# Reading a nanobody interface on viral cathepsin, one variant at a time

Target, viral cathepsin from Papilionoidea: MATSASELKRPFYDVNDAEALFEKFVKDFNKSYKDDADREKHYQAFIKSLHTINELNSRGGSATYGINQFADYTEDEHICCCMNKRSKC

Starting nanobody, numbered sequentially from its first residue: QVQLVETGGGLVQPGGSLRLSCTASGFPLSTYILTWYRQAPGKQRELVAVISSKGDRTNYTDSVRGRFTISRDNTKNMVYLQMNSLKPEDTAVYYCNVLFLTSWGQGTQVTVSS

The predicted pose of the binder on its target:
Amino acid sequence: MATSASELKRPFYDVNDAEALFEKFVKDFNKSYKDDADREKHYQAFIKSLHTINELNSRGGSATYGINQFADYTEDEHICCCMNKRSKC
Amino acid sequence: QVQLVETGGGLVQPGGSLRLSCTASGFPLSTYILTWYRQAPGKQRELVAVISSKGDRTNYTDSVRGRFTISRDNTKNMVYLQMNSLKPEDTAVYYCNVLFLTSWGQGTQVTVSS
Repeated sequence: MATSASELKRPFYDVNDAEALFEKFVKDFNKSYKDDADREKHYQAFIKSLHTINELNSRGGSATYGINQFADYTEDEHICCCMNKRSKC
Repeated sequence: QVQLVETGGGLVQPGGSLRLSCTASGFPLSTYILTWYRQAPGKQRELVAVISSKGDRTNYTDSVRGRFTISRDNTKNMVYLQMNSLKPEDTAVYYCNVLFLTSWGQGTQVTVSS
């Protein structure tokens, strides 16, 4: 059943669906990972991001949060790589 | 209610200093990476500085490196941007945010002019 776009202003991500959400995220943002261990590391970071997004959205306020290109970033990657235009940190 | 509020902006002369504050309410800031962004008139919003959740790691865009310092006090649920040696090109509205934001708050205006 489809819900109208106006009813879903704030996304909610069921973490039980995390693998499916991650597969869609990987396709939507054209992600590639070095190996299985690298993929797993980013998957765990992605799950943490889903929890963060849900928590922030559940509390109300004027800001909204959602999955974006940084949803799989580890803390190290966010500190090092967000500042550079795709250069290695 | 989850809210991030920026304060500390103002008018300052070139070479001067300002300290911006980002106050979080409705959630503990201690588990989130926090970023400062800025947007000058007619320009795209750009990332300025980032700080790790514990505060032990930071990074800056090249144009502010050595002049700006990001810091945090998790016991007060606050993050700061100390801005020294200000230049006219630092004039912008400054915003703080956690990662994943899809809408922006009001920010705080910094104006550097003689």

None of this was measured: the structures, and every gain or loss in binding described below, are computational estimates.

## The centre of CDR3

The first variant is L99F + F100H, in the middle of the binder's CDR3. In the starting design, the first template, L99 touches target H78. F100 sits against S49, T52, I53 and A71 and pairs backbone to backbone with G66. With both mutations, the binder is predicted to hold the target more firmly, so the pair is carried forward. F99 now covers F70, H78 and C82, and its backbone hydrogen-bonds to N68. H100 keeps the G66 pairing and adds a hydrogen bond to S49. Extra aromatic surface at 99 and a polar group at 100 probably both suit this region, but the two weren't tried apart.

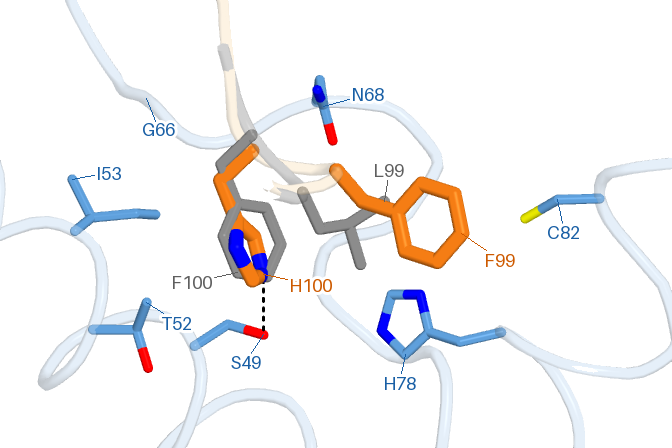
L99F and F100H beside target residues S49, T52, I53, G66, N68, H78 and C82, with the old side chains in gray, the new ones in orange and the target in blue. In every panel, a dashed line is a polar contact in that particular model; the description keeps to bonds found in a majority of the models.

## CDR2 and its neighbours

Next comes S53Y + R57F + F99N. In CDR2, S53 only grazes target E75, while R57 forms a salt bridge with D76 and rests on I79. F99 has the contacts just described. Relative to the template, this variant is modelled as a far poorer binder, so the template stays. None of the three new side chains can be placed reliably, so the contacts can't explain the drop. One plausible cost is that F57 has no charge to offer D76.

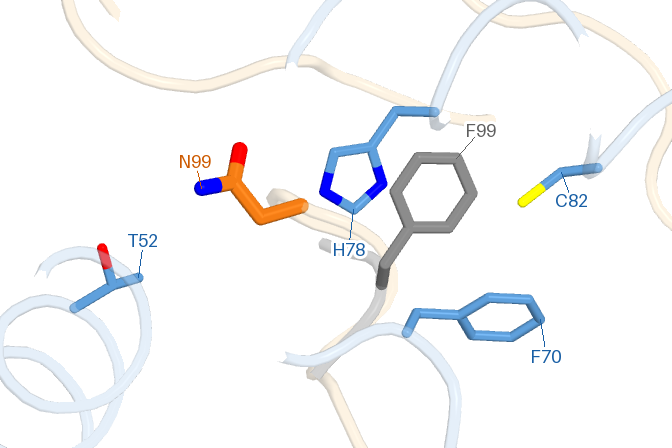
F99N, with target residues T52, F70, H78 and C82.

S52R is a single mutation in CDR2, where S52 lightly meets target E75 and I79. Binding drops, per the model, and the template is kept. R52 makes fuller contact with both residues, and V2 gains a backbone pairing with G60. But F27 loses R59, N97 loses Y65 and V98 loses L56. The long side chain may cost more elsewhere than it earns locally.

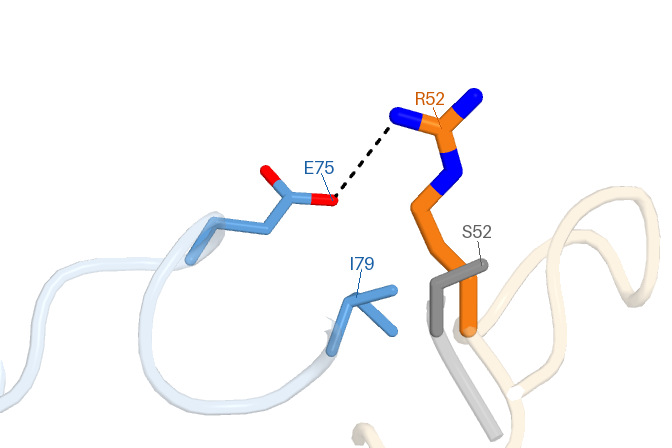
S52R, with target residues E75 and I79.

F99I tests position 99 alone, replacing the phenylalanine that touches F70, H78 and C82. Once it is made, the binder is expected to grip the target more loosely than the template does, so F99 stays. I99 keeps only H78, and the backbone hydrogen bond to N68 is gone. F27 also loses L56 and R59, and N97 its hydrogen bond to Y65. Isoleucine is hydrophobic too, so the likely shortfall is its smaller, non-aromatic surface.

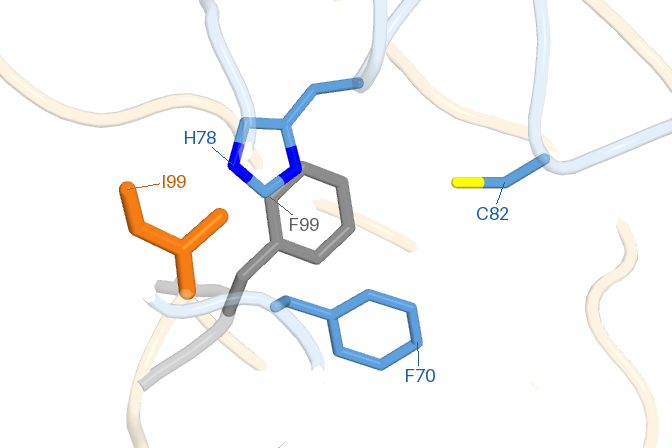
F99I, with target residues F70, H78 and C82.

V50Q + H100V pairs a CDR2 mutation with a CDR3 one. V50 rests on target I79 and M83. H100 hydrogen-bonds to S49, touches T52 and I53, and pairs with G66 through its backbone. The variant is computed to behave as a badly compromised binder, and the template stands. Neither new side chain has a dependable position. Valine's side chain can't replace histidine's hydrogen bond to S49, which may be part of the loss.

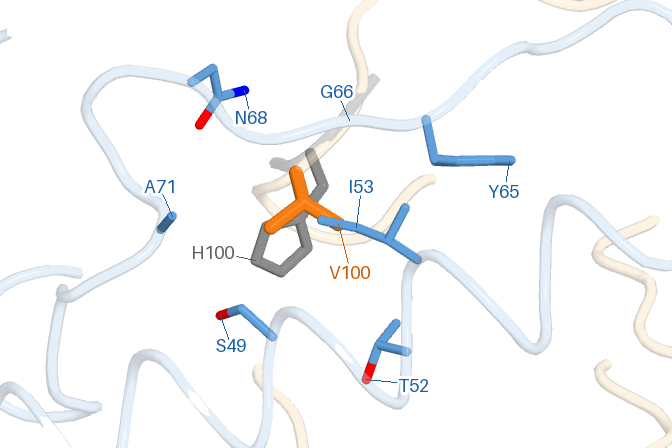
H100V, with target residues S49, T52, I53, Y65, G66, N68 and A71.

## CDR1, with CDR2 and CDR3 alongside

G26M + I33L + N97D touches both CDR1 and CDR3. G26 hydrogen-bonds to target R59 through its backbone, I33 sits on E75 and H78, and N97 hydrogen-bonds to Y65. With these mutations, the binder is predicted to hold the target less firmly, and the template is unchanged. L33 stays on H78 and swaps E75 for I79, but M26 and D97 make no steady contact. Losing the polar links to R59 and Y65 is a reasonable explanation, though the three effects can't be separated.

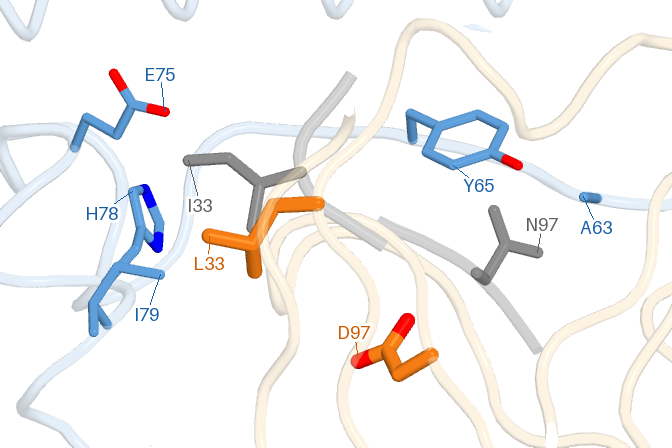
I33L and N97D, with target residues A63, Y65, E75, H78 and I79.

Y32H + S53E + R57Y changes a CDR1 tyrosine that rests on target T52 and L56, the serine near E75, and the arginine that pairs with D76. Relative to the template, the model makes this a much poorer binder, so nothing carries over. It gives no trustworthy placement for the new residues. Charge offers a likely reason: E53 brings a negative group towards E75, and Y57 removes the positive one facing D76.

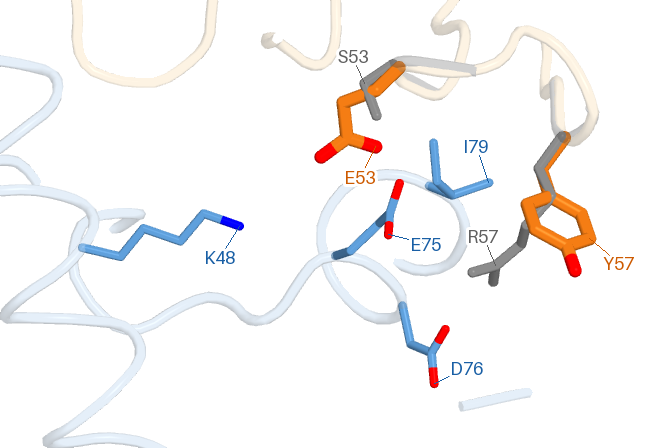
S53E and R57Y, laid onto the earlier design's pose, with target residues K48, E75, D76 and I79.

Y32S + V50Y revisits two positions: Y32 against target T52 and L56, V50 against I79 and M83. Binding falls sharply, per the model, and the template holds. The new side chains are again poorly defined, so the structure says little. Serine offers much less surface than tyrosine, which may contribute, but Y50 could matter as much.

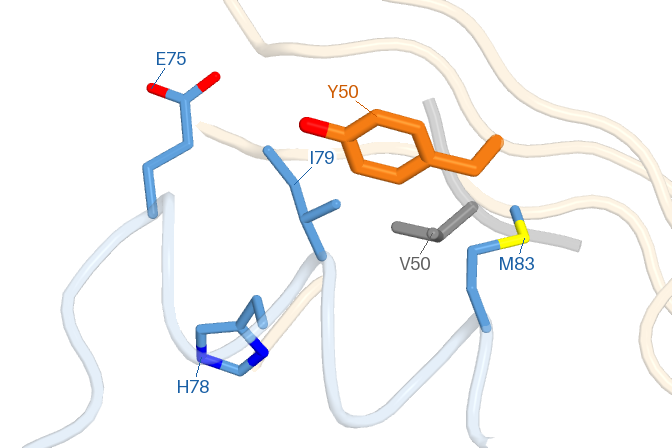
V50Y, with target residues E75, H78, I79 and M83.

S53G + N59L stays within CDR2. S53 has its slight contact with E75, while the N59 side chain hydrogen-bonds to the backbone of target I79 and C80 and touches I79 and M83. Once both are made, the binder is expected to grip the target far more loosely than the template, which therefore stays. Neither new residue is placed with confidence. Leucine can't make asparagine's hydrogen bonds, a probable part of the problem.

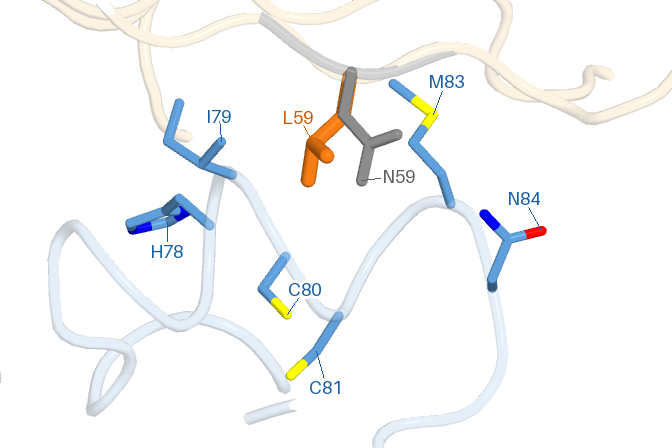
N59L, laid onto the earlier design's pose, with target residues H78, I79, C80, C81, M83 and N84.

F27E + S103T joins the start of CDR1 to the end of CDR3. F27 lies on target L56 and R59, and S103 pairs backbone to backbone with T64. The variant is predicted to behave as a compromised binder, and the template remains. The model can't settle either new side chain. Putting a charged group beside L56 is a plausible cost, while threonine's share is unknown.

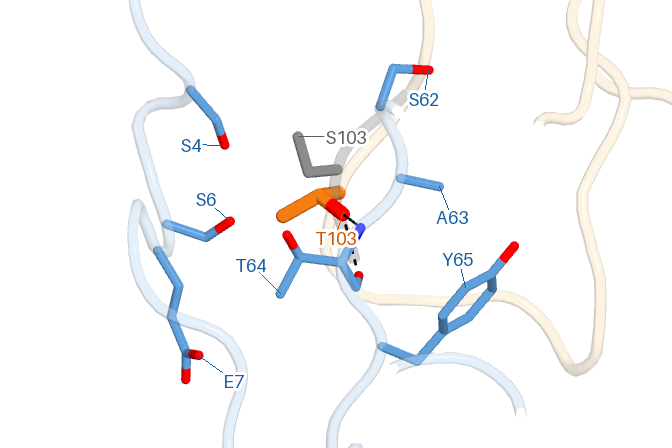
S103T, with target residues S4, S6, E7, S62, A63, T64 and Y65.

Y32S + V50F + S52Q changes the tyrosine on T52 and L56, the valine on I79 and M83, and the serine that lightly meets E75 and I79. With all three, the binder is modelled as holding the target much less firmly, so the template is kept. No new contact is reliable enough to explain this, and no single mutation can be blamed.

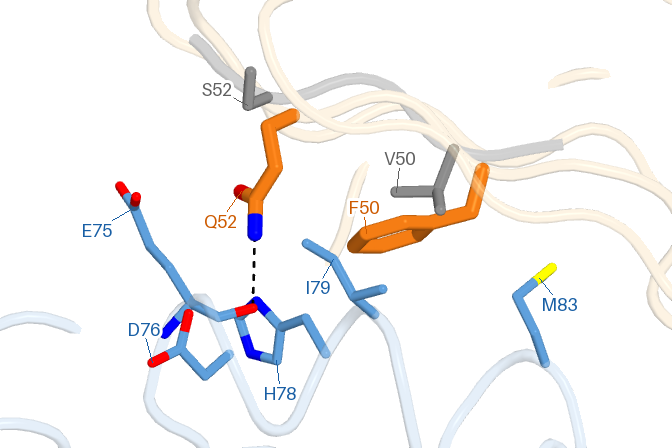
V50F and S52Q, with target residues E75, D76, H78, I79 and M83.

## The far side of CDR3

S53K + L101Y + T102L goes back to CDR3, with one CDR2 mutation. L101 touches target A63 and Y65. T102 pairs with T64 through its backbone, hydrogen-bonds to T64's backbone through its side chain, and touches G66. Relative to the template, this is predicted to be a better binder, and it becomes the new template. Y101 moves to F70, with a backbone hydrogen bond to N68. L102 spreads over P11, T64, Y65 and G66 and keeps the backbone pairing. K53 still only skims E75. The added aromatic and hydrophobic surface probably helps, but credit can't be divided.

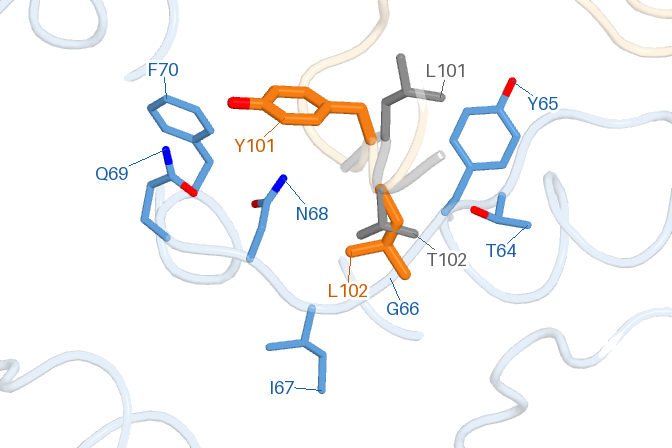
L101Y and T102L, with target residues T64, Y65, G66, I67, N68, Q69 and F70.

V50I + F99I + L102S alters V50 on I79 and M83, F99 on F70, H78 and C82, and the new L102. Binding drops steeply, per the model, and the template stays. I50 adds H78, but I99 keeps only H78. S102 retains the backbone pairing and hydrogen-bonds to T64's backbone, yet loses the rest of leucine's contacts, and Y101 loses N68 and F70. The shrinking hydrophobic surface is the likeliest reason.

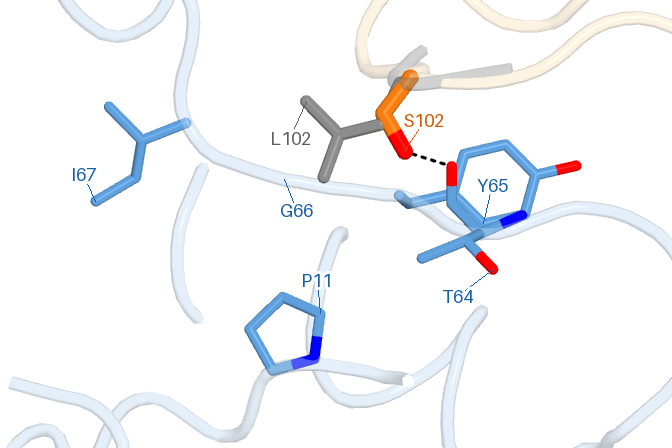
L102S, with target residues P11, T64, Y65, G66 and I67.

## CDR1 behind the contact surface

L34M is a single mutation at a CDR1 position that touches no target residue. Once it is made, the binder is expected to grip the target more tightly than the template, so M34 is carried forward. M34 makes no target contact either. Instead, V2 pairs with G60 through its backbone and touches Y65, and I33 reaches I79. The effect looks indirect, and the contacts don't show how it arises.

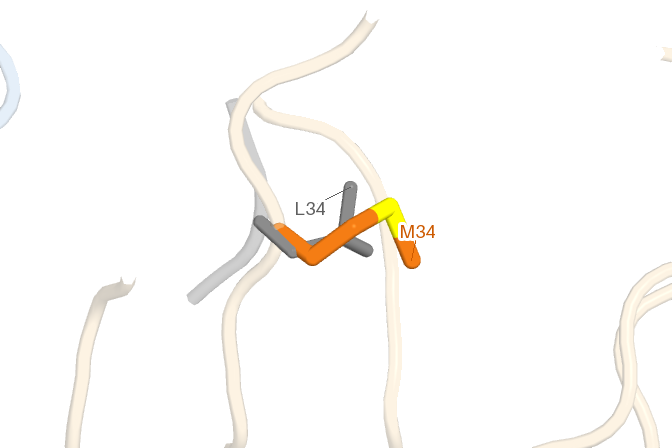
L34M, which has no target residue close enough to be drawn.

H100T + Y101L + L102Y rewrites three neighbours in CDR3: H100 at S49, T52, I53 and G66, Y101 at N68 and F70, and L102 across P11, T64, Y65 and G66. The variant is predicted to behave as a severely compromised binder, and the template stands. T100 touches only I53, and L101 shifts to Y65. Y102 keeps most of L102's contacts but loses P11. Losing H100's hydrogen bonds to S49 and G66 probably hurts.

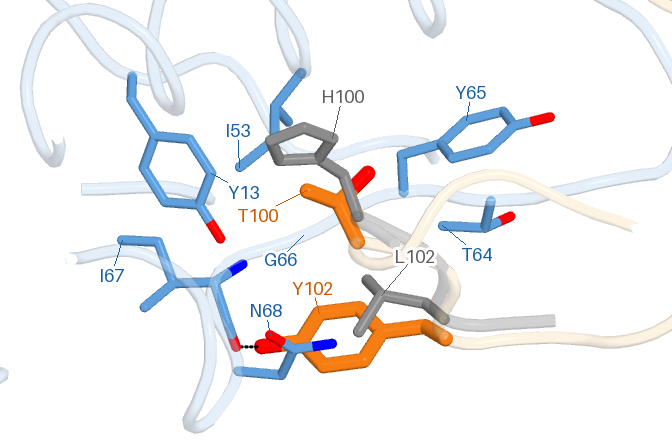
H100T and L102Y, with target residues Y13, I53, T64, Y65, G66, I67 and N68.

L29I + T31P + I33A stays in CDR1. L29 and T31 touch nothing on the target, while I33 rests on E75, H78 and I79. With these mutations, the binder is predicted to hold the target more firmly, and all three join the template. A33 makes no steady contact, but K53 now forms a salt bridge with E75. That pairing of opposite charges may outweigh what I33 gave up, though the three mutations can't be told apart.

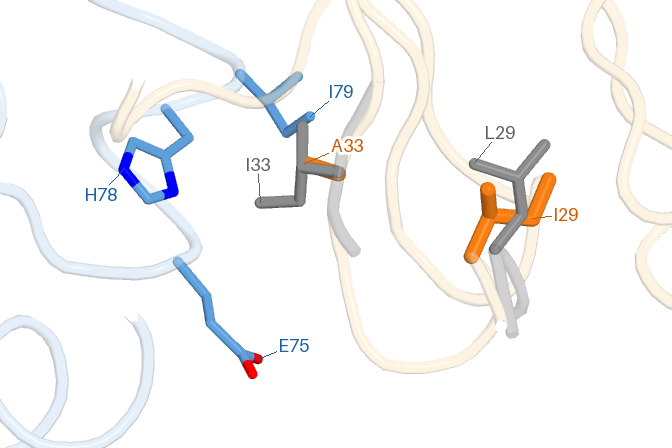
L29I and I33A, with target residues E75, H78 and I79.

## All three loops together

F27Y + R57K + H100R changes one residue per loop: F27 on L56 and R59, R57 on D76 and I79, and H100 on its S49 to G66 stretch. Relative to the template, the model makes this a far poorer binder, so it is dropped. Y27 keeps its contacts, and K57 keeps the salt bridge but loses I79. R100 touches only H78, and Q1 and V2 lose contacts at G60 and G61. The long, charged R100 seems a poor stand-in for histidine, but it wasn't tested alone.

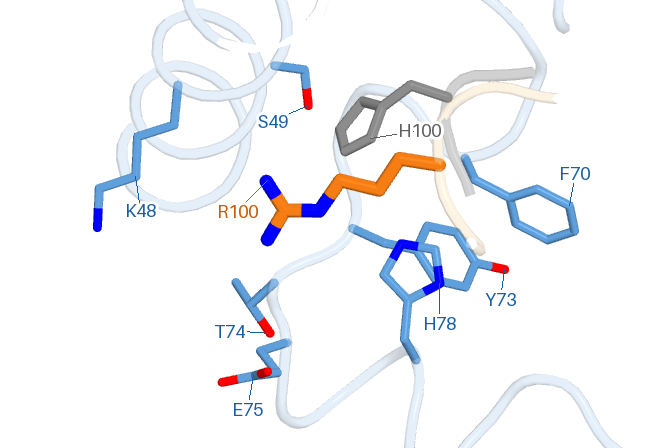
H100R, with target residues K48, S49, F70, Y73, T74, E75 and H78.

F27D + S52I + K53Y replaces F27, the S52 that touches I79, and the K53 that pairs with E75. Binding falls a long way, per the model, and the template stays. D27 touches only R59. I52 reaches E75, H78 and I79, but Y53 finds nothing steady, and V2 loses G60, A63 and Y65. Giving up the K53 charge opposite E75 is a likely contributor.

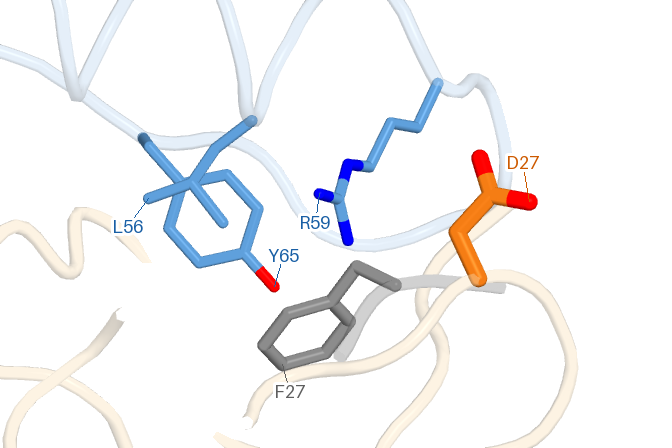
F27D, with target residues L56, R59 and Y65.

F27I + F99M + Y101R changes F27 on L56 and R59, F99 on F70, H78 and C82, and Y101 on F70. Once made, the binder is expected to grip the target far more loosely than the template, which is kept. I27 holds the same contacts. M99 loses only C82, but R101 leaves F70 and N68 for A63 and Y65. The lost aromatic surface near F70 is a fair suspect.

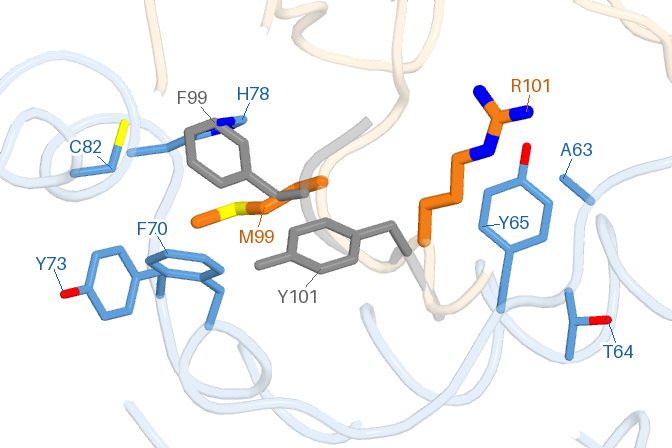
F99M and Y101R, with target residues A63, T64, Y65, F70, Y73, H78 and C82.

## The final design

The best design is the template after L29I + T31P + I33A, predicted to bind far better than the start: QVQLVETGGGLVQPGGSLRLSCTASGFPISPYAMTWYRQAPGKQRELVAVISKKGDRTNYTDSVRGRFTISRDNTKNMVYLQMNSLKPEDTAVYYCNVFHYLSWGQGTQVTVSS

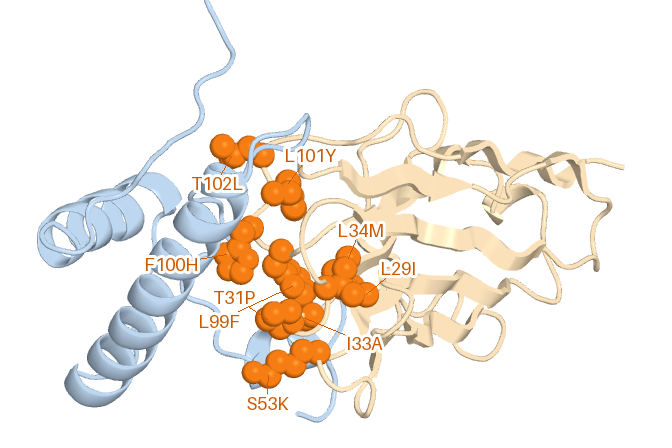
The whole final complex, with the target in pale blue, the binder in pale orange and the side chains that differ from the start as orange spheres.

## What this target wants from a binder

The predictions favor a CDR3 that does most of the work. Position 99 wants phenylalanine against F70, H78 and C82; isoleucine alone weakens it. H100 looks best near S49 and G66, with valine, threonine and arginine all appearing in losing combinations. Y101 by F70 and L102 across P11 to G66 arrived together in a winning variant, and every later change to them came in a losing one.

In CDR2, the target's acidic residues favor positive charge: R57 for D76, and K53 for E75. Keep S52 small, since arginine alone hurts. V50 and N59 are best left as they are, though their replacements were only tried in combinations. The same caution covers F27 and Y32 in CDR1.

Avoid judging a mutation by its own contacts alone. L34M helps without touching the target, and I33A gives up contacts within a variant that improves.